# Side-chain replacements in a nanobody against a BppU N-terminal domain-containing protein

The site on this bacterial BppU N-terminal domain-containing protein posed a mixed chemical problem. Its strands and loops set aliphatic and aromatic side chains among charged and amide groups, so a binder had to cover nonpolar surface without leaving polar groups buried and unpaired.

Target sequence: MAFTIDKDGNITLIQGDSGELVINGLPTDKNYSVYFAIQDENRNPIGSEIELDTNNSSSVIFTITGSLTNLLTVKKDDETATYYYGIKLCNKDDFMEDTLLIGNTQIGSLNTITVYPKKVEGI

Starting nanobody (VHH): QLQLVESGGGLVQAGGSLRLSCTASGSIGTYGWFRQGPGKEREFVAVILLDADKTYYVDSVKGRFTISRDNAKNTLYLQMNSLKSEDTAVYYCAAVTEQGRTMIMYWGKGTRVTVSS

Modelled complex:
Amino acid sequence: MAFTIDKDGNITLIQGDSGELVINGLPTDKNYSVYFAIQDENRNPIGSEIELDTNNSSSVIFTITGSLTNLLTVKKDDETATYYYGIKLCNKDDFMEDTLLIGNTQIGSLNTITVYPKKVEGI
Amino acid sequence: QLQLVESGGGLVQAGGSLRLSCTASGSIGTYGWFRQGPGKEREFVAVILLDADKTYYVDSVKGRFTISRDNAKNTLYLQMNSLKSEDTAVYYCAAVTEQGRTMIMYWGKGTRVTVSS
């Protein structure tokens, strides 16, 4: 199964798959920064944050690239691995950050990324 | 475009109760409540999942707040009991839907709750 998103916002992918995440309802009174980031189960960051400017728009689109999801490894002998993603909004004028979504092991099954190992071509 | 409209905020004395509503203009999957207090970052409050009736709460509201939904009305509720001054915040609802391989997330504009001592 390729990159999929369920109705609860949980992502399932094969390592290296790409997809899109659309955020709506953003404030339009100014230009904000919006960040997307992935963490492992221990809250360690994986890869670089994706930063977008809202440009006074209520909507942004995060492209989650294969180069980022290639960093989401699965341990030998495990069938899958679980990661978490988060989204933050930052007011550029005062650098206040608002968490829009949360995902980590403390809150259970929210904003998870379930990763299957990349298959070797030619099996 | 999906819209979320929160209502039910207001001024209430500590120990009192309020019920927040969030009505969506269309069908959605997962709903949640977030809040932002004065001078603080927005924090997660509660979420309810579409297919499992599972609910999750931040520890500071467990036992006092109850999240529920009416899928026929596309409406999310937050029953807030035993309110404390620390619960003073703008409360935002958020929702998730999907289209094909793209997840789409929506946020409301918020409703203010003020808890007086």
């Amino acid at each position: 199964m390729a990159f999929t998103i369920d109705k609860d916002g949980n992502i399932t992918l094969i390592q290296g798959d790409s997809g899109e995440l659309v955020i709506n309802g953003l404030p339009t009174d100014k230009n904000y920064s919006v960040y997307f980031a992935i963490q492992d189960e221990n809250r360690n960051p994986i890869g670089s944050e994706i930063e977008l400017d809202t440009n006074n728009s209520s909507s942004v689109i995060f492209t989650i690239t294969g180069s980022l999801t290639n960093l989401l490894t699965v341990k030998k002998d495990d069938e899958t691995a679980t990661y978490y993603y988060g989204i933050k909004l930052c007011n550029k004028d005062d650098f206040m950050e608002d968490t829009l979504l949360i995902g980590n092991t403390q809150i259970g099954s929210l904003n998870t990324i379930t990763v299957y190992p990349k298959k070797v071509e030619g099996i | 475009q999906l819209q979320l409209v929160e209502s039910g905020g207001g001024l209430v004395q500590a120990g009192g109760s309020l019920r927040l509503s969030c009505t969506a203009s269309g069908s959605i999957g997962t709903y949640g409540w977030f809040r932002q207090g004065p001078g603080k970052e927005r924090e997660f409050v509660a979420v309810i999942l579409l297919d499992a009736d599972k609910t999750y709460y931040v520890d500071s509201v467990k036992g006092r707040f109850t999240i529920s939904r009416d899928n026929a009305k596309n409406t999310l509720y937050l029953q807030m009991n035993s309110l404390k001054s620390e619960d003073t915040a703008v409360y935002y609802c958020a929702a998730v839907t999907e289209q094909g391989r793209t997840m789409i997330m929506y946020w409301g504009k918020g409703t203010r709750v003020t808890v007086s001592s």

All structures and binding effects were computed, not measured, and may be mistaken. Numbering runs sequentially along each chain rather than by an antibody scheme, and residues belong to the binder unless marked as the target's. Each trial was made on the best design so far, called the reference, and was carried forward only if it improved on it.

Trial 1. Aspartate was put in place of Gly29, in the first binding loop (CDR1) of a starting design that could not be placed reliably on the target. The replacement was predicted to weaken binding. The variant had no dependable pose either, so contacts could not explain the loss.

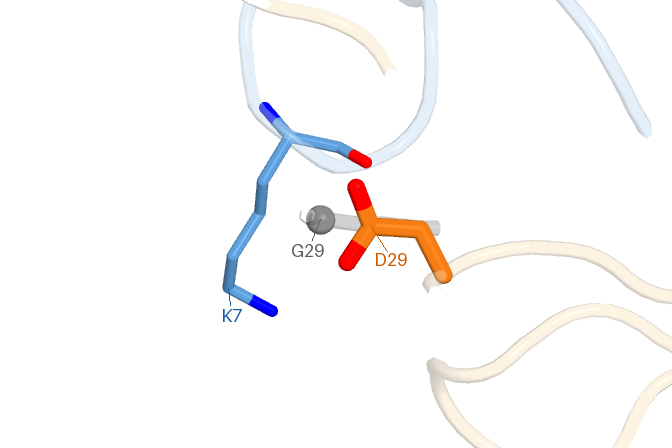
Aspartate in place of Gly29 with target Lys7, showing the old side chain in gray, the new in orange and the target in blue. Only one of the repeated predictions is pictured each time, with dashes for its possible hydrogen bonds; a bond that most other predictions lack is treated as absent in the text.

Trial 2. Asparagine was put in place of Leu49 in CDR2, whose contacts were likewise unknown. The variant was expected to bind more tightly than the reference, and succeeded it. A credible pose emerged, with Asn49 grazing target Asp8 and Leu110. An amide may have suited this partly charged surface better than leucine.

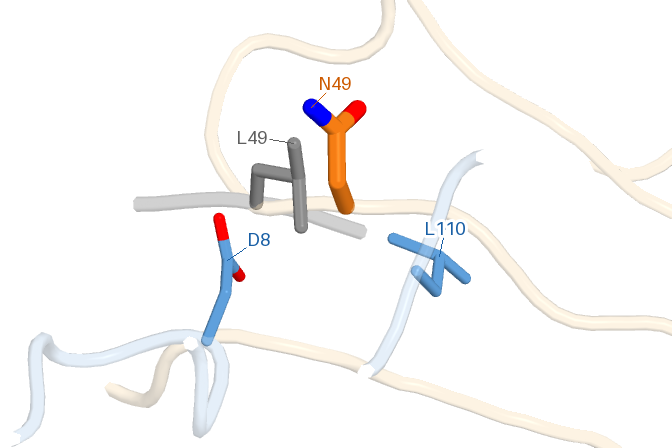
Asparagine in place of Leu49, with target Asp8 and Leu110.

Trial 3. Isoleucine was put in place of Glu98, a CDR3 residue lying against target Ile5 and Asp6. Predicted binding seemed about level with the reference. Ile98 added target Lys7 and Gly9, but Thr30 lost its hydrogen bonds to target Asp8 and Val47 left target Leu110, possibly cancelling any benefit.

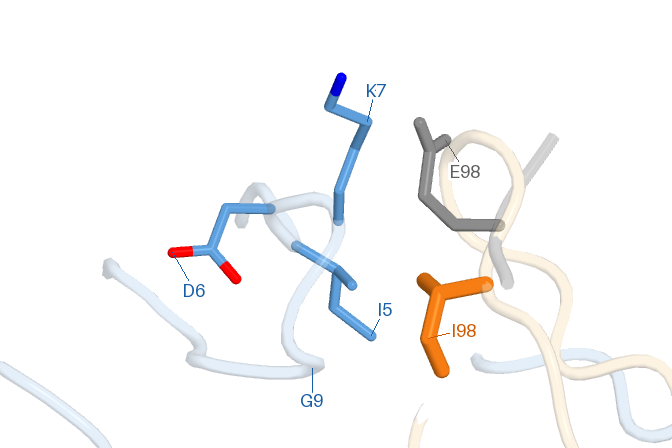
Isoleucine in place of Glu98, with target Ile5, Asp6, Lys7 and Gly9.

Trial 4. Valine was put in place of Thr102, which rested on target Val22 and Asn24. Grafting it into CDR3 left the modelled grip essentially unchanged. Val102 kept only target Val22, while Phe34 and Trp107 gained target Leu100. The two side chains are similar in shape, and the hydroxyl appeared dispensable.

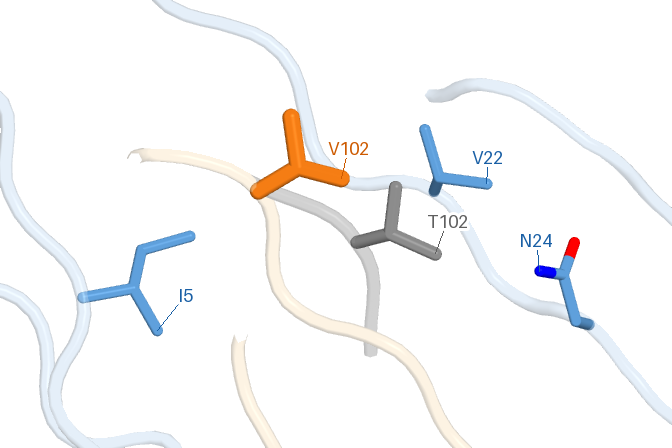
Valine in place of Thr102, with target Ile5, Val22 and Asn24.

Trial 5. Leucine was put in place of framework Val47, which touched target Leu110, and tyrosines in place of Val96 and Thr97, which skimmed target Lys7. In predicted binding, this was a step backward from the reference. No reliable pose remained. The added bulk may have been hard to accommodate, but no single replacement could be blamed.

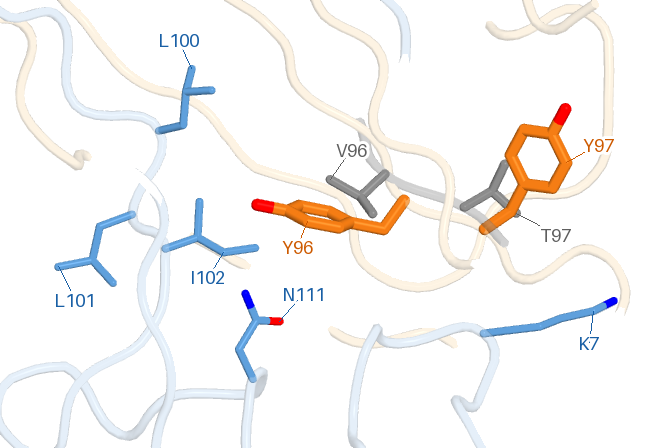
Tyrosines in place of Val96 and Thr97, with target Lys7, Leu100, Leu101 and Ile102.

Trial 6. Asparagine was put in place of Gly29, leucine in place of Arg101, and isoleucines in place of Glu98 and Met105. Gly29 had brushed target Lys7 and Asp8, Arg101 had touched target Ala2, and Glu98 target Ile5 and Asp6. Met105 had met target Leu101 and made a backbone hydrogen bond with target Asn24. Together the replacements strengthened computed binding and were kept. Leu101 covered target Phe3, Thr4 and Ile5 and paired its backbone with target Val22. Ile98 touched target Ile5 and Lys7, and Ile105 target Ile102. Nonpolar burial and strand pairing plausibly outweighed the loss of Thr30's hydrogen bonds to target Asp8.

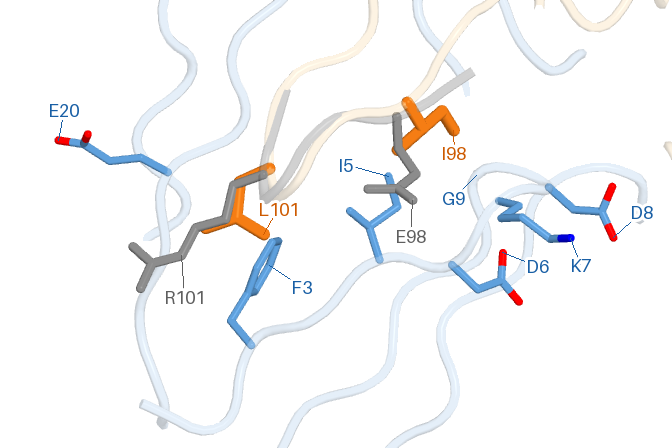
Leucine in place of Arg101 and isoleucine in place of Glu98, with target Phe3, Ile5, Lys7 and Glu20.

Trial 7. Valine was put in place of Leu50, a CDR2 residue with no lasting target contact. The replacement had no appreciable effect on predicted binding. The pose shifted and Ile105 left target Ile102, but Val50 found no partner either, which probably explained the indifference.

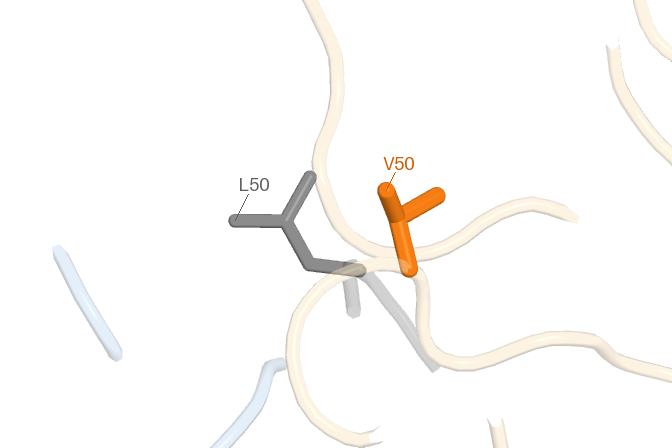
Valine in place of Leu50, with the old binder laid onto the new pose.

Trial 8. Tryptophan was put in place of Met103, a CDR3 residue nestled among target Leu21, Ile23, Tyr85 and Ile102, with its backbone paired to target Val22 and Asn24. The variant was expected to bind less tightly than the reference. Trp103 kept those contacts, reached target Ile87 and hydrogen-bonded to target Tyr85. However, the pose shifted and Ile98 left target Ile5, suggesting that the large ring fitted only at its neighbours' expense.

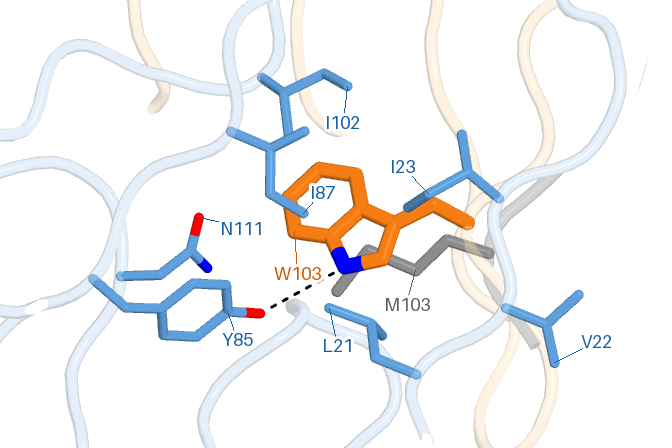
Tryptophan in place of Met103, with target Leu21, Ile23, Tyr85, Ile87 and Ile102.

Trial 9. Asparagine was put in place of Met103, within the same cluster of target side chains. Predicted binding seemed far weaker than for the reference. The binder could no longer be placed reliably. A short amide probably filled this hydrophobic pocket poorly and was costly to remove from water.

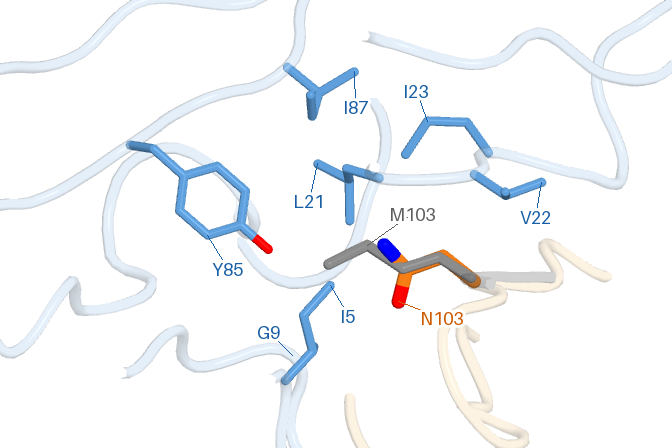
Asparagine in place of Met103, with target Leu21, Ile23, Tyr85 and Ile87.

Trial 10. Aspartate was put in place of Ile104, which leaned on target Asn24. Grafting it into CDR3 improved the modelled grip, and it was retained. Asp104 hydrogen-bonded to that asparagine, whose amide likely preferred a polar partner to a hydrocarbon. Phe44 also gained target Leu100, and Asn49 target Leu110.

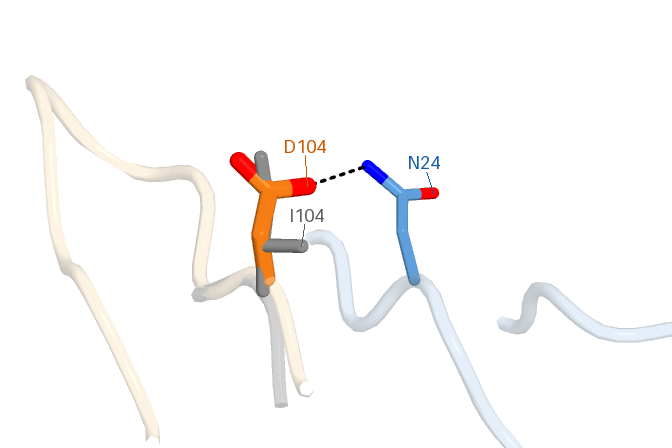
Aspartate in place of Ile104, with target Asn24.

Trial 11. Leucine was put in place of Asn29, valines in place of Leu50 and Thr102, and isoleucine in place of Met103. Asn29 had hydrogen-bonded to the backbone of target Lys7, Leu50 had grazed target Asp8, Thr102 had touched target Val22, and Met103 had occupied the pocket. In predicted binding, the set was neither a gain nor a loss. Ile103 held the pocket, but Leu29 traded the hydrogen bond for contact with target Asp8, and Phe44 left target Leu100. Opposing effects may have cancelled.

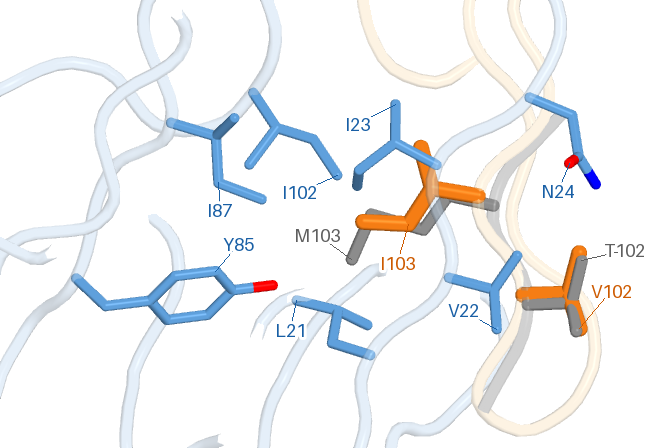
Isoleucine in place of Met103 and valine in place of Thr102, with target Leu21, Val22, Ile23 and Ile102.

Trial 12. Histidine was put in place of Leu50, which only just reached target Asp8. This CDR2 replacement strengthened computed binding and entered the reference. His50 lay against target Lys7, and its backbone hydrogen-bonded to target Asp8. Asn49 also bonded to that aspartate, and Asp51 formed a salt bridge with that lysine. A more polar CDR2 apparently suited this charged loop, although some framework contacts were lost.

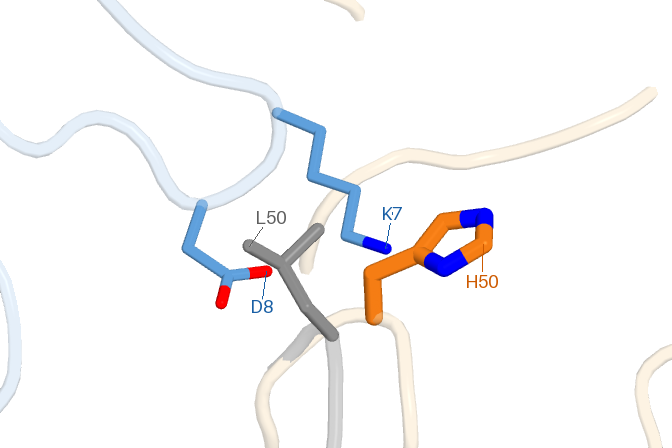
Histidine in place of Leu50, with target Lys7 and Asp8 and the old binder laid onto the new pose.

Trial 13. Phenylalanine was put in place of Ile98, which rested on target Ile5. The replacement was predicted to weaken binding greatly. Phe98 spread onto target Lys7, Asp8 and Gly9, while Thr30 and Asn49 lost their contacts with target Asp8, including a hydrogen bond. The ring probably displaced better partners from the charged loop.

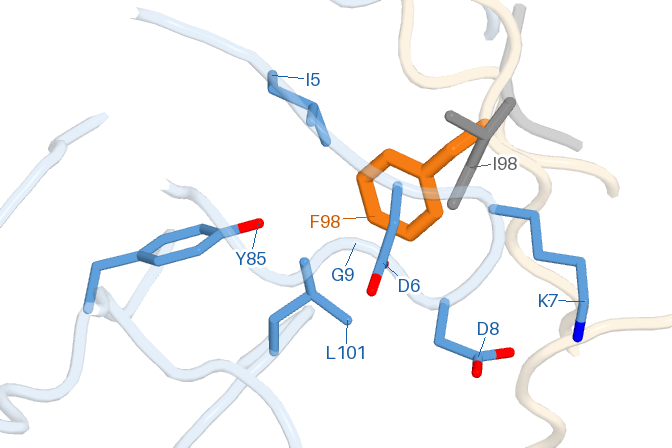
Phenylalanine in place of Ile98, with target Ile5, Lys7, Asp8 and Gly9.

Trial 14. Phenylalanine was put in place of Val96, valine in place of Thr102, and isoleucine in place of Met103. Val96 had lacked a stable partner, Thr102 had touched target Val22, and Met103 target Ile5, Gly9, Leu21 and Ile23. The variant was expected to bind more tightly and became the reference. Phe96 and Ile103 both reached target Ile102, Ile103 kept target Leu21 and Ile23, and Val102 stayed on target Val22. Framework Glu41 gained a salt bridge with target Lys30. Better coverage of the hydrophobic cluster may have helped, though this trial alone could not apportion credit.

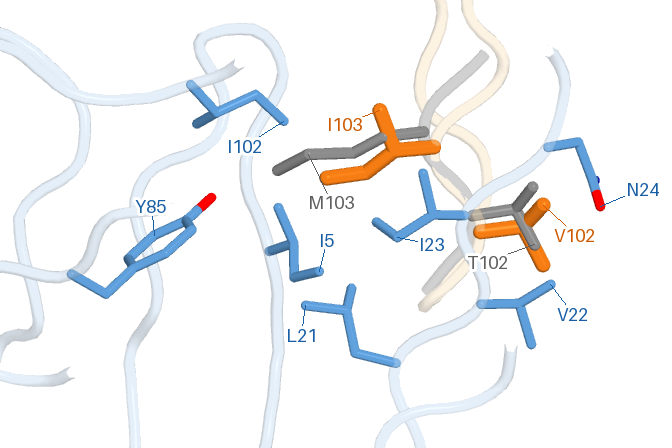
Isoleucine in place of Met103 and valine in place of Thr102, with target Ile5, Leu21, Val22, Ile23 and Ile102.

Trial 15. Methionine was restored in place of Ile103, which touched target Leu21, Ile23 and Ile102. Predicted binding seemed far weaker than for the reference. Met103 kept the backbone pairing but missed target Leu21, and Phe34 and Glu41 left target Thr99 and Glu97, respectively. Isoleucine therefore mattered in this background, perhaps because its branched, less flexible side chain suited a strand.

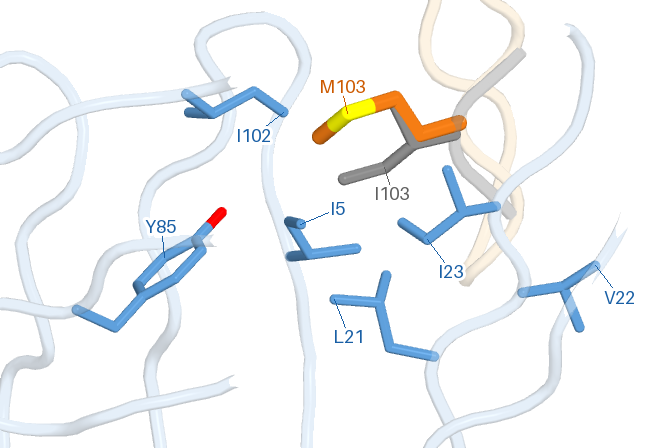
Methionine in place of Ile103, with target Leu21, Ile23 and Ile102.

Trial 16. Alanine was put in place of Asn29, arginine in place of Thr30, and leucine in place of Ile105. Asn29 had bonded to the backbone of target Lys7, Thr30 had skimmed target Lys7 and Asp8, and Ile105 had met target Asn24 and Gly25. Grafting these onto the reference greatly loosened its modelled grip. Arg30 hydrogen-bonded to target Asn111 and Leu105 added target Ile23, but Ala29 lacked the bond to target Lys7, and Phe34 and Phe44 lost packing. Those losses may have dominated, though the replacements were not separated.

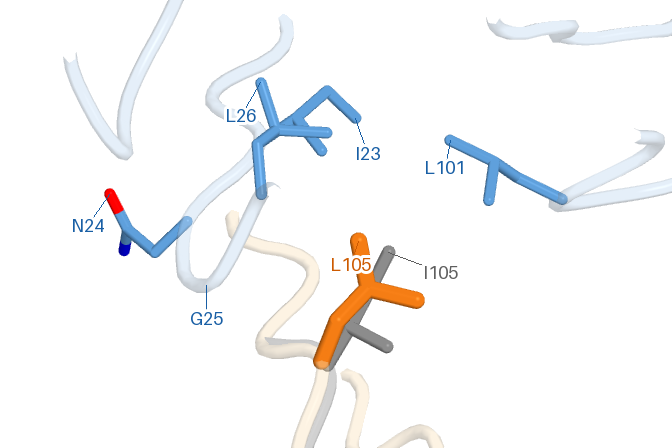
Leucine in place of Ile105, with target Ile23, Asn24 and Gly25.

Trial 17. Leucine was put in place of Ile103, against target Leu21, Ile23 and Ile102. In predicted binding, it was a step backward from the reference. Like the restored methionine, Leu103 missed target Leu21, and Asp51 also lost its salt bridge to target Lys7. Because leucine and isoleucine are isomers, the result pointed to shape rather than size.

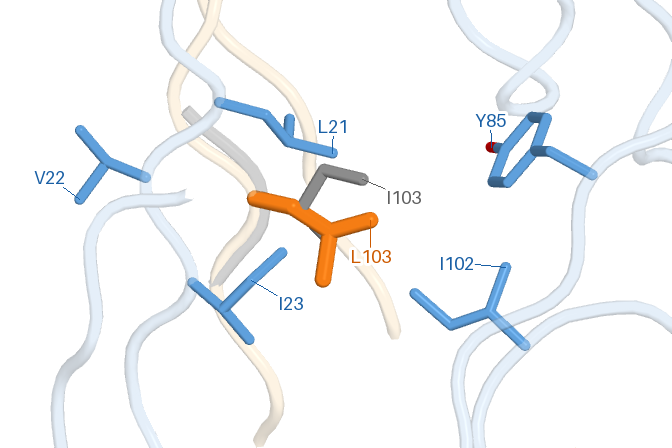
Leucine in place of Ile103, with target Leu21, Ile23, Tyr85 and Ile102.

Trial 18. Tyrosine was put in place of Leu101, which covered target Phe3, Thr4, Ile5 and Glu20. This CDR3 replacement left computed binding about as it was. Tyr101 retained only the backbone bond with target Val22, and the contacts did not explain why the lost packing cost so little.

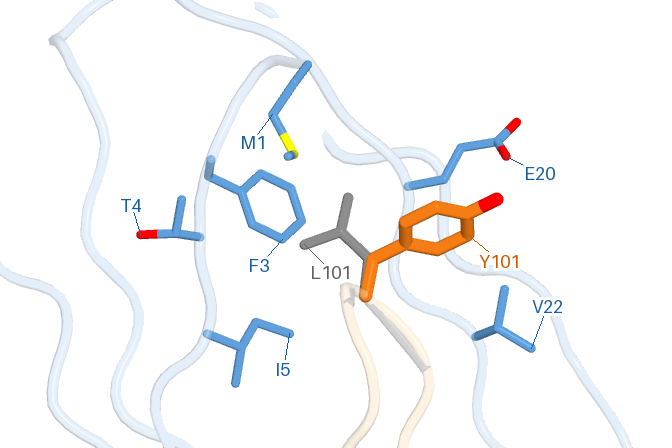
Tyrosine in place of Leu101, with target Phe3, Thr4, Ile5, Glu20 and Val22.

Trial 19. Glycine was put in place of Leu101, over the same target patch. The replacement was predicted to weaken binding. Gly101 kept only the backbone bond, as tyrosine had, so lost packing alone could not account for the difference. Glycine's flexibility may have made the paired strand harder to hold in shape.

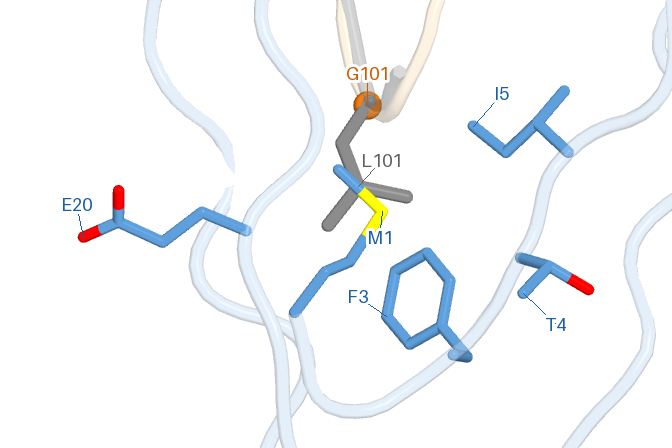
Glycine in place of Leu101, with target Phe3, Thr4, Ile5 and Glu20.

The design from trial 14 was the best overall, with a confidently modelled interface and far stronger predicted binding than the start. It carried Asn29, Asn49, His50, Phe96, Ile98, Leu101, Val102, Ile103, Asp104 and Ile105.

Final sequence: QLQLVESGGGLVQAGGSLRLSCTASGSINTYGWFRQGPGKEREFVAVINHDADKTYYVDSVKGRFTISRDNAKNTLYLQMNSLKSEDTAVYYCAAFTIQGLVIDIYWGKGTRVTVSS

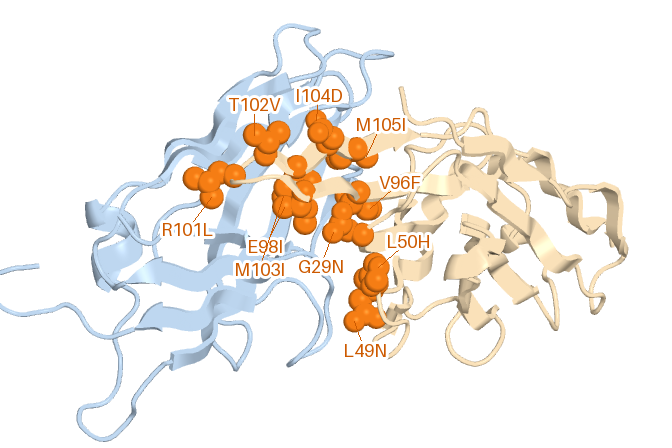
The final complex, with the target pale blue, the binder pale orange and side chains that differ from the start as orange spheres.

The predictions favored a CDR3 whose backbone at positions 101, 103 and 105 paired with target Val22 and Asn24. Along it, they preferred isoleucine at 103 for the pocket of target Leu21, Ile23 and Ile102, aspartate at 104 for target Asn24, and leucine or tyrosine at 101, while 102 accepted threonine or valine. Polar residues at 49 and 50 suited target Lys7 and Asp8, with support from Asn29 and Asp51. Phe96, Ile98 and the framework residues Phe34, Phe44 and Trp107 covered nearby nonpolar surface. The predictions disfavored a polar, oversized or differently shaped side chain at 103, phenylalanine at 98 and glycine at 101. Extra contacts from a larger side chain did not pay when they came at the expense of established ones.